Notes on a minibinder for a hemerythrin-like protein

A helical surface that mixes small nonpolar side chains with charged ones poses a problem of fit: a binder must cover the nonpolar patches without cutting the charges off from water or a partner. The target here was a hemerythrin-like domain-containing protein from Pseudomonadota, and the binder had 87 residues. Every structure and outcome below came from a model's prediction, and none from the bench.

Target sequence: MDDRPQFISEFLVGIPLIDQEHRQLVDIAGDIYDSLGSNEVTAQAAARSAAARLLAYTVTHFASEEALMEAAGYPELEAHRQLHQQLLHQANDMAMRAELGDQYVPGDLSHFIYVWLVKHIQAQDKRFGEFMAARKD

Starting binder: ELERIRRMILARMILGLLYSADNVPPSLFMKVLAAMVEMAEEEGYERYGRSKEAEEIIEELKRLLADKGLSDEERVEKVKEYLRRLQ

In silico complex, binder last:
């Protein structure tokens, strides 16, 4: 129970749209985690549903970040976009495993979303937040 | 500038959808598309500035999702053709 995905203030990057989207991704991970206490059939169904939602939200979220970075003239936009493409590939692979009924996917998916999101926020999105803050009058 | 950012978000989302359409099975892609439509409707299309262009795109995607006369493979191809015309 203590390792349930939860959004904490350390994840805030200071850009309201992005912070809201990060909350939603953590909520998806939490929903999957909550289903792990269910029987295998229920957990598998939850994983399939959440994988599709993860892909949809990831596409939307990366579109938001990259558009904001482009509009702001963020020098590291292309490096950031390459990291997004790597994650999207991994999310696609996980979603395909969920569709095939891989018994490890519910746990792996919850962990993948949370660990990746936390690492991406801490390493990459905070740098963008700092860039934006430095631009303000 | 806000309207420009919202158009940029839409354009980048189209690119992401095309990537997904090429990299996941058709039935999964249709679930992804359905989830995206649902999120757009829950937001009241605010992410896209409530633009007529964004509304038209989402409504066409909904129409393709709802067409029971098509297989998922056929729907994916029609979605891809439509999205490519918007680029």
């Amino acid at each position: 129970m203590d390792d349930r995905p939860q959004f904490i203030s350390e994840f805030l990057v200071g850009i309201p749209l992005i912070d809201q989207e990060h909350r939603q991704l953590v909520d998806i991970a939490g929903d999957i985690y909550d289903s792990l206490g269910s029987n295998e059939v229920t957990a598998q169904a939850a994983a399939r549903s959440a994988a599709a939602r993860l892909l949809a939200y990831t596409v939307t979220h990366f579109a938001s970040e990259e558009a904001l970075m482009e509009a702001a003239g963020y020098p590291e936009l292309e490096a950031h976009r390459q990291l997004h493409q790597q994650l999207l590939h991994q999310a696609n692979d996980m979603a395909m495993r969920a569709e095939l009924g891989d018994q490890y996917v519910p746990g792996d998916l919850s962990h993948f979303i949370y660990v990746w999101l936390v690492k991406h926020i801490q390493a990459q999105d905070k740098r963008f937040g700092e860039f934006m803050a430095a631009r303000k009058d | 500038e806000l309207e420009r950012i919202r158009r940029m978000i839409l354009a980048r989302m189209i690119l992401g959808l095309l990537y997904s359409a090429d990299n996941v099975p058709p039935s999964l892609f249709m679930k992804v598309l359905a989830a995206m439509v649902e999120m757009a409707e829950e937001e009241g299309y605010e992410r896209y500035g409530r633009s007529k262009e964004a509304e038209e795109i989402i409504e066409e995607l909904k129409r393709l999702l709802a067409d029971k006369g098509l297989s998922d493979e056929e729907r994916v191809e029609k979605v891809k053709e439509y999205l490519r015309r918007l680029q």

The binder's first helix lay along the target from Thr60 to Ala71, and its second crossed target Ala56 and Ala95. Each mutant was made from, and compared with, the best design so far.

The first mutant combined Ile5Val, Ile9Val, Leu17Ile and Val32Tyr. Ile5 had touched target Leu68 and Ala71, Ile9 target Ala63, Ser64 and Ala67, and Val32 target Ala52, Leu55 and Ala56, while Leu17 grazed target Val59. In the prediction, the edits appeared to compromise binding severely. Val5 kept only Leu68, Val9 only Ala67, and Tyr32 traded Ala52 for Val59. The shortened side chains probably covered too little, though no edit was isolated.

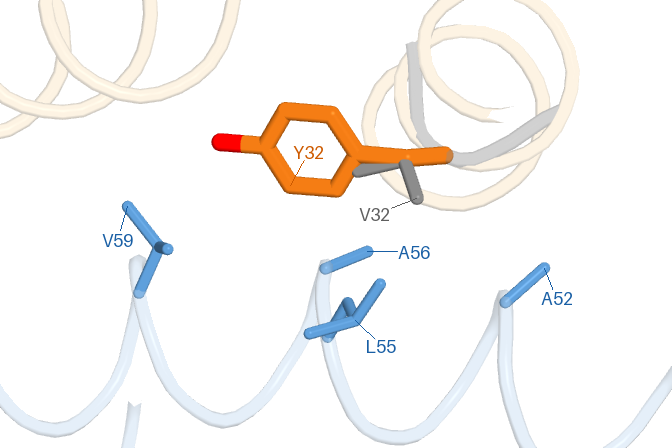
Val32Tyr near target Ala52, Leu55, Ala56 and Val59, with the old side chain gray, the new one orange and target residues blue. In every panel, a dashed line is a polar contact in that particular model; only those that persist from model to model count as bonds in the text.

Val32Ile came with Glu42Gln, altering the contact with target Ala52, Leu55 and Ala56 and a loop residue with no steady partner. Predicted association was on par with the starting design, which was retained. Ile32 touched the same residues, suggesting room for an extra methyl group.

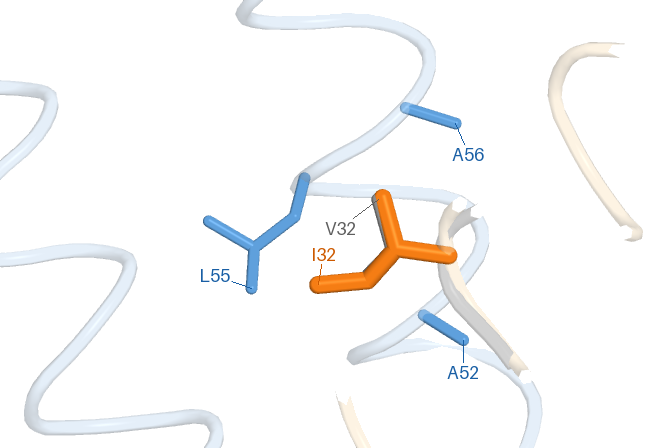
Val32Ile beside target Ala52, Leu55 and Ala56.

Met39Gln changed a side chain resting on target Ala56 and Tyr57. Modelled affinity rose, and this became the best design so far. Gln39 kept only Tyr57, while binder Arg47 gained contact with target Leu17 and lost a hydrogen bond to Ser64. An amide may suit this partly polar spot better than a thioether, but the contacts gave no clear explanation.

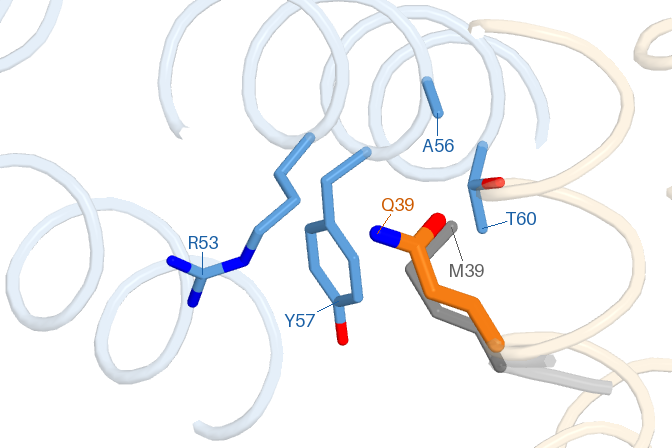
Met39Gln with target Arg53, Ala56, Tyr57 and Thr60.

Glu1Leu was paired with Arg12Glu. Glu1 had brushed target Ala71; Arg12 had lain over target Ala63, Glu66 and Ala67, forming salt bridges with Glu66 and Glu70 despite nearby Arg81. The best design so far was predicted to remain much the better binder. Glu12 paired with Arg81 but faced both glutamates with a like charge, and binder Met13 lost its packing. Repulsion was the likely cost.

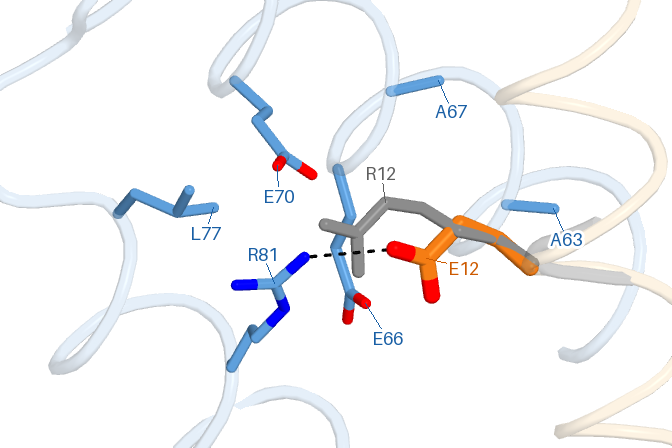
Arg12Glu among target Ala63, Glu66, Ala67, Glu70 and Arg81.

Met8Trp, Asn23Val, Val24Lys and Lys31Trp came together. Met8 had covered target Ala67, Glu70 and Ala71, Asn23 and Val24 lay by target Asn92, and Lys31 formed a salt bridge with target Glu99. The mutant's computed hold was far weaker. The model could not place it reliably, so crowding by the tryptophans and loss of the salt bridge remained guesses.

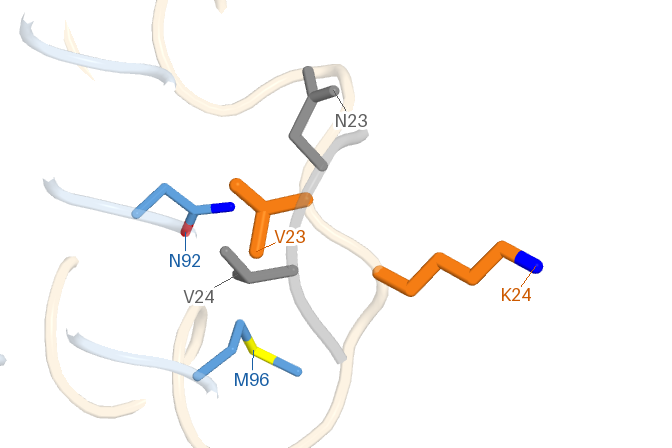
Val24Lys and Asn23Val near target Asn92 and Met96.

The next mutant carried Ala11Gly, Met36Leu, Tyr48Phe and Arg63Lys. Of the old residues, only Met36 had steady contacts, with target Ala56 and Val59. By the model, the set appeared to boost binding, and all of it was carried forward. Leu36 sat on target Val59 and Thr60, Phe48 reached target Pro16, Leu17 and Gln20, and binder Leu17 settled onto Val59. Better nonpolar coverage may have helped, but the credit could not be divided.

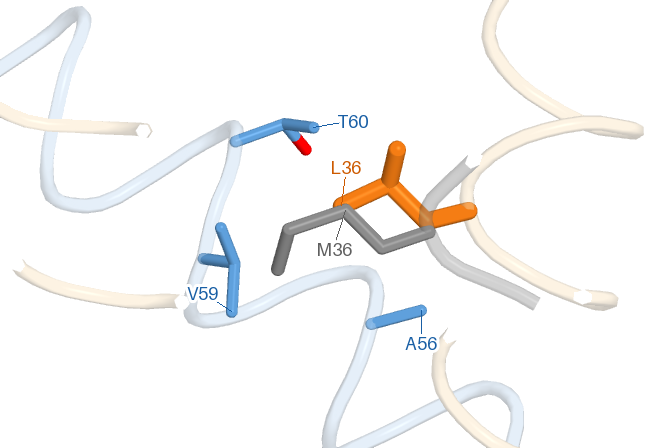
Met36Leu against target Ala56, Val59 and Thr60.

Glu1Gln, Arg12Tyr, Ala35Gly and Tyr45Phe followed. Arg12 had bridged to target Glu66 and Glu70, Ala35 touched target Arg53, and Glu1 and Tyr45 made only glancing contact. Predicted association was strongly disfavored relative to the best design so far. Tyr12 kept the packing and hydrogen-bonded to Glu70, but had no charge to offer. Gly35 lost Arg53 and may also have loosened its helix.

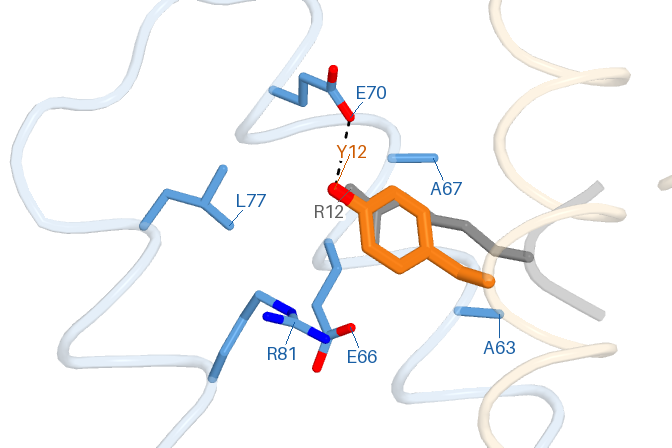
Arg12Tyr with target Ala63, Glu66, Ala67, Glu70 and Arg81.

Ile9Leu and Phe48Met altered the contacts with target Ala63 and Ser64 and with target Pro16, Leu17 and Gln20, respectively. Expected affinity fell sharply. Leu9 kept its partners, Met48 had none, and binder Arg12 and Met13 slipped off target Ala67 and Thr60. Either edit could have been responsible on this evidence.

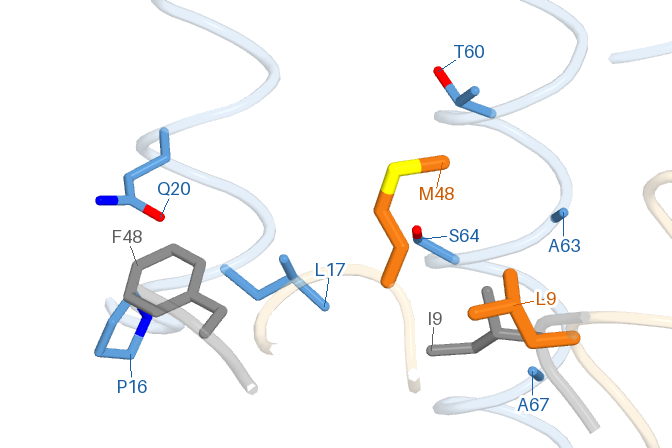
Ile9Leu and Phe48Met with target Pro16, Leu17, Gln20, Ala63 and Ser64.

Tyr19Val and Leu28Tyr replaced a ring on target Leu88 and a leucine on target Ala95 and Glu99. The best design so far was predicted to stay well ahead. Tyr28 added packing on target Ala51 and Ala52 and a hydrogen bond to the backbone of target Arg48, while Val19 hardly reached Leu88. Uncovering Leu88 or wedging in the larger ring may have outweighed the additions.

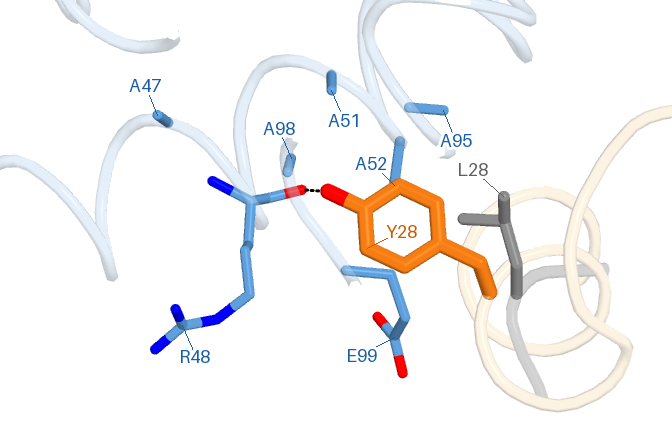
Leu28Tyr among target Arg48, Ala51, Ala52, Ala95 and Glu99.

Gly16Glu came with Leu36Ile. Gly16 had just skimmed target Val59, and Leu36 lay on Val59 and Thr60. The mutant's modelled hold was much weaker. Ile36 added target Ala56, but Glu16 pressed on Val59 near target Glu66, and binder Met13 lost its packing. Bulk and a repelling charge in place of glycine were plausible causes.

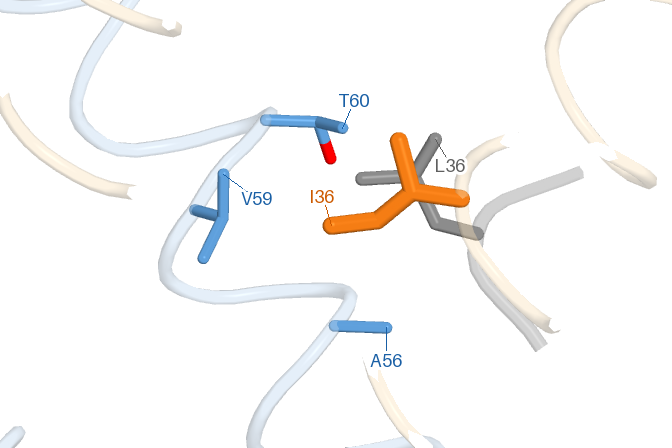
Leu36Ile against target Ala56, Val59 and Thr60.

Arg12Ile and Gln39Asn replaced the partner of target Glu66 and Glu70 and an amide by then only loosely near target Gln24, Arg53, Ala56 and Tyr57. Computationally, the pair appeared to hurt binding badly. Ile12 still covered target Ala63, Glu66 and Ala67 but made no salt bridges, and Asn39 only grazed Gln24. As with glutamate and tyrosine, the missing positive charge at position 12 seemed the likeliest cause.

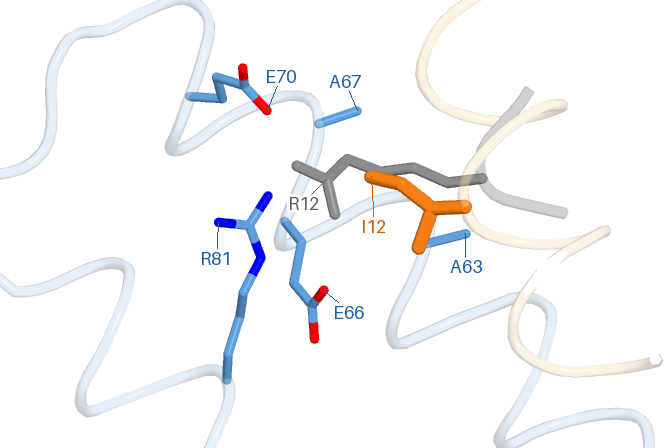
Arg12Ile with target Ala63, Glu66, Ala67, Glu70 and Arg81.

Ile5Val and Leu17Lys changed residues resting on target Leu68 and Ala71 and on target Val59, respectively. Predicted association was heavily disfavored, and no dependable binding arrangement emerged. Burying a lysine against nonpolar Val59 would probably be costly, although Val5 may have contributed.

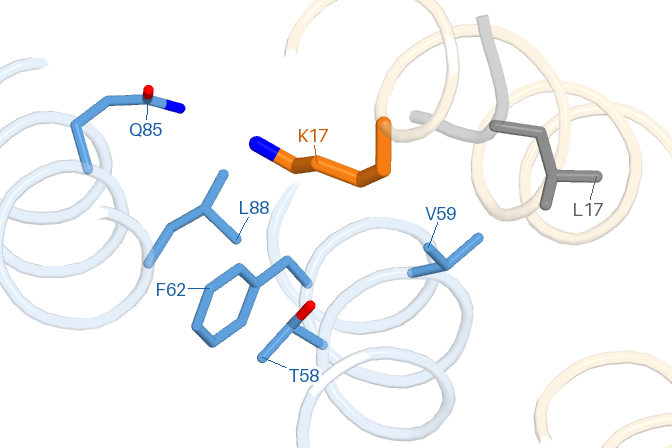
Leu17Lys, laid onto the earlier design's pose, near target Thr58, Val59, Phe62, Gln85 and Leu88.

Phe48Val alone removed the ring from target Pro16, Leu17 and Gln20. Computed affinity held about steady, and Phe48 stayed. Val48 had no steady contact, while binder Arg47 formed a salt bridge with target Glu21. The ring therefore seemed dispensable, or its loss was offset.

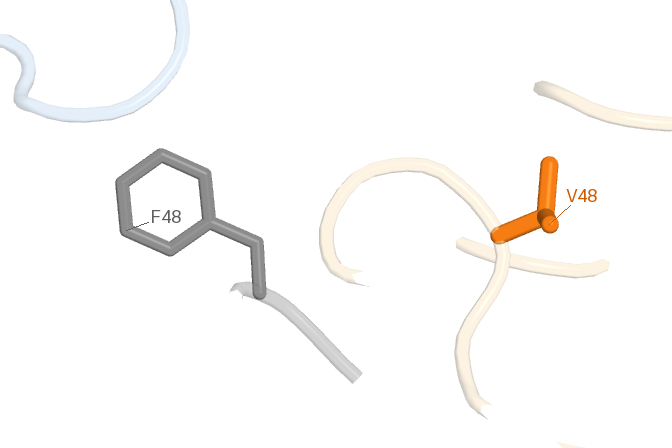
Phe48Val, with the old binder laid onto the new pose and no target residue close enough to draw.

Ile9Leu was then tested alone, at the contact with target Ala63 and Ser64. The best design so far was predicted to be the better binder by a wide margin. Leu9 touched the same residues and binder Val32 lost target Ala52, too little change to explain the result. Perhaps isoleucine's branching near the backbone fitted this shallow surface better. The edit was enough to account for the earlier loss alongside Phe48Met.

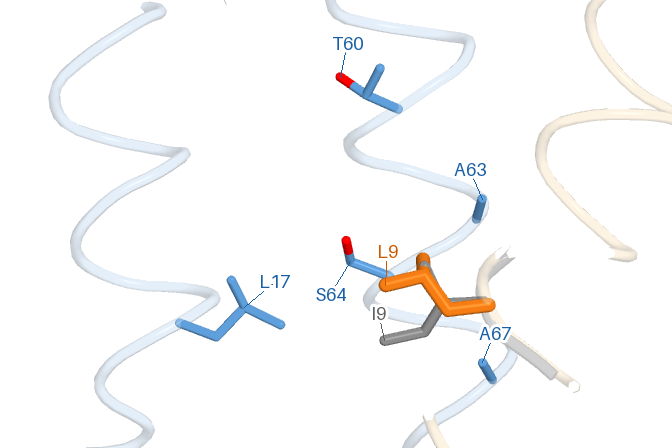
Ile9Leu with target Leu17, Thr60, Ala63, Ser64 and Ala67.

Val24Gln changed a loop residue that lightly touched target Leu55 and Asn92. The mutant's predicted hold was essentially unchanged, and the edit was not kept. Gln24 and the backbone of binder Asn23 hydrogen-bonded to Asn92, while binder Leu17 left target Val59. Exposed hydrogen bonds compete with water and probably added little.

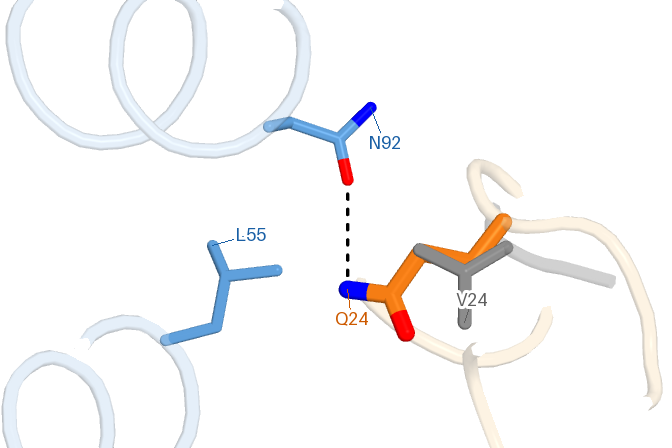
Val24Gln beside target Leu55 and Asn92.

Arg47Lys and Leu61Ala, in a loop and the third helix, replaced residues that had no steady target contact at this stage. In the model, they appeared to improve binding, and both were carried forward. Neither new residue touched the target steadily, so the contacts did not explain the gain; an effect on the binder's own fold was possible.

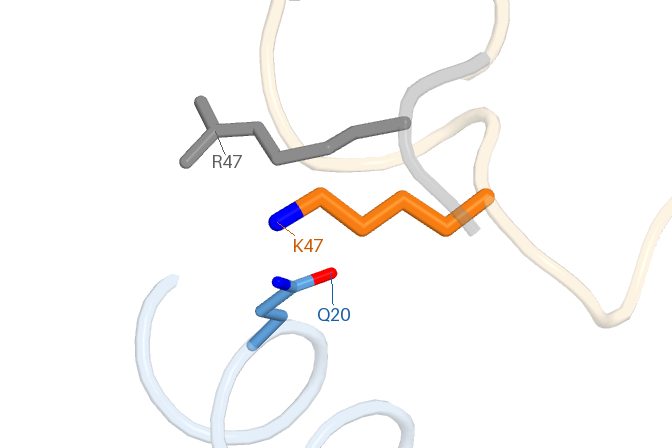
Arg47Lys near target Gln20.

Tyr45Ser removed a ring lying on target Gln24 and Thr60. Predicted association was level with the best design so far, which stood. Ser45 made no steady contact, but binder Glu43 hydrogen-bonded to Gln24 and Lys47 paired with target Glu21, perhaps compensating.

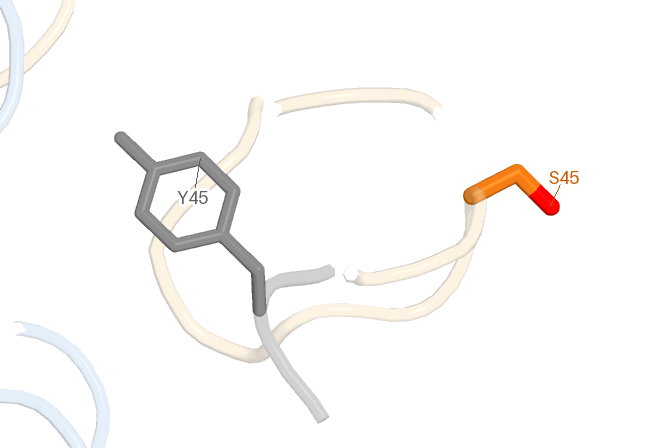
Tyr45Ser, with the old binder laid onto the new pose and no target residue close enough to draw.

The best design overall carried Ala11Gly, Met36Leu, Met39Gln, Arg47Lys, Tyr48Phe, Leu61Ala and Arg63Lys. It was predicted to bind far better than the start, with a confidently modelled interface in which Gln39 hydrogen-bonded to the backbone of target Arg53.

Final binder: ELERIRRMILGRMILGLLYSADNVPPSLFMKVLAALVEQAEEEGYEKFGRSKEAEEIIEEAKKLLADKGLSDEERVEKVKEYLRRLQ

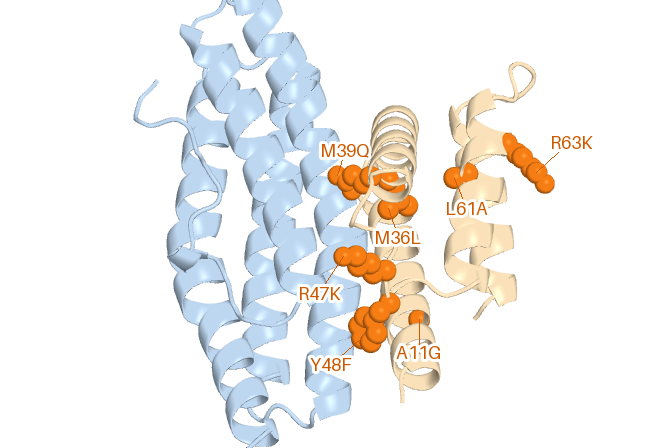
The final complex, with the target pale blue, the binder pale orange and side chains that differ from the start as orange spheres.

For this target, the predictions favored a first helix laying nonpolar Ile5, Met8 and Ile9 along the target's alanine-rich stretch from Ala63 to Ala71, with Arg12 meeting target Glu66 and Glu70. The preference for isoleucine over leucine at binder position 9, and for glutamine over methionine at 39, rested on single edits. Evidence elsewhere came from combined edits, and pointed to glycine at 16, leucine at 17 against target Val59, tyrosine at 19 on target Leu88, and modest aliphatic residues at 28, 32 and 36, with Lys31 beside target Glu99. Binder loop positions 24, 45 and 48 tolerated the single edits tried. The predictions argued against removing the positive charge at 12, putting charges against Val59, shortening the first helix's isoleucines, or assuming that added contacts mean tighter binding.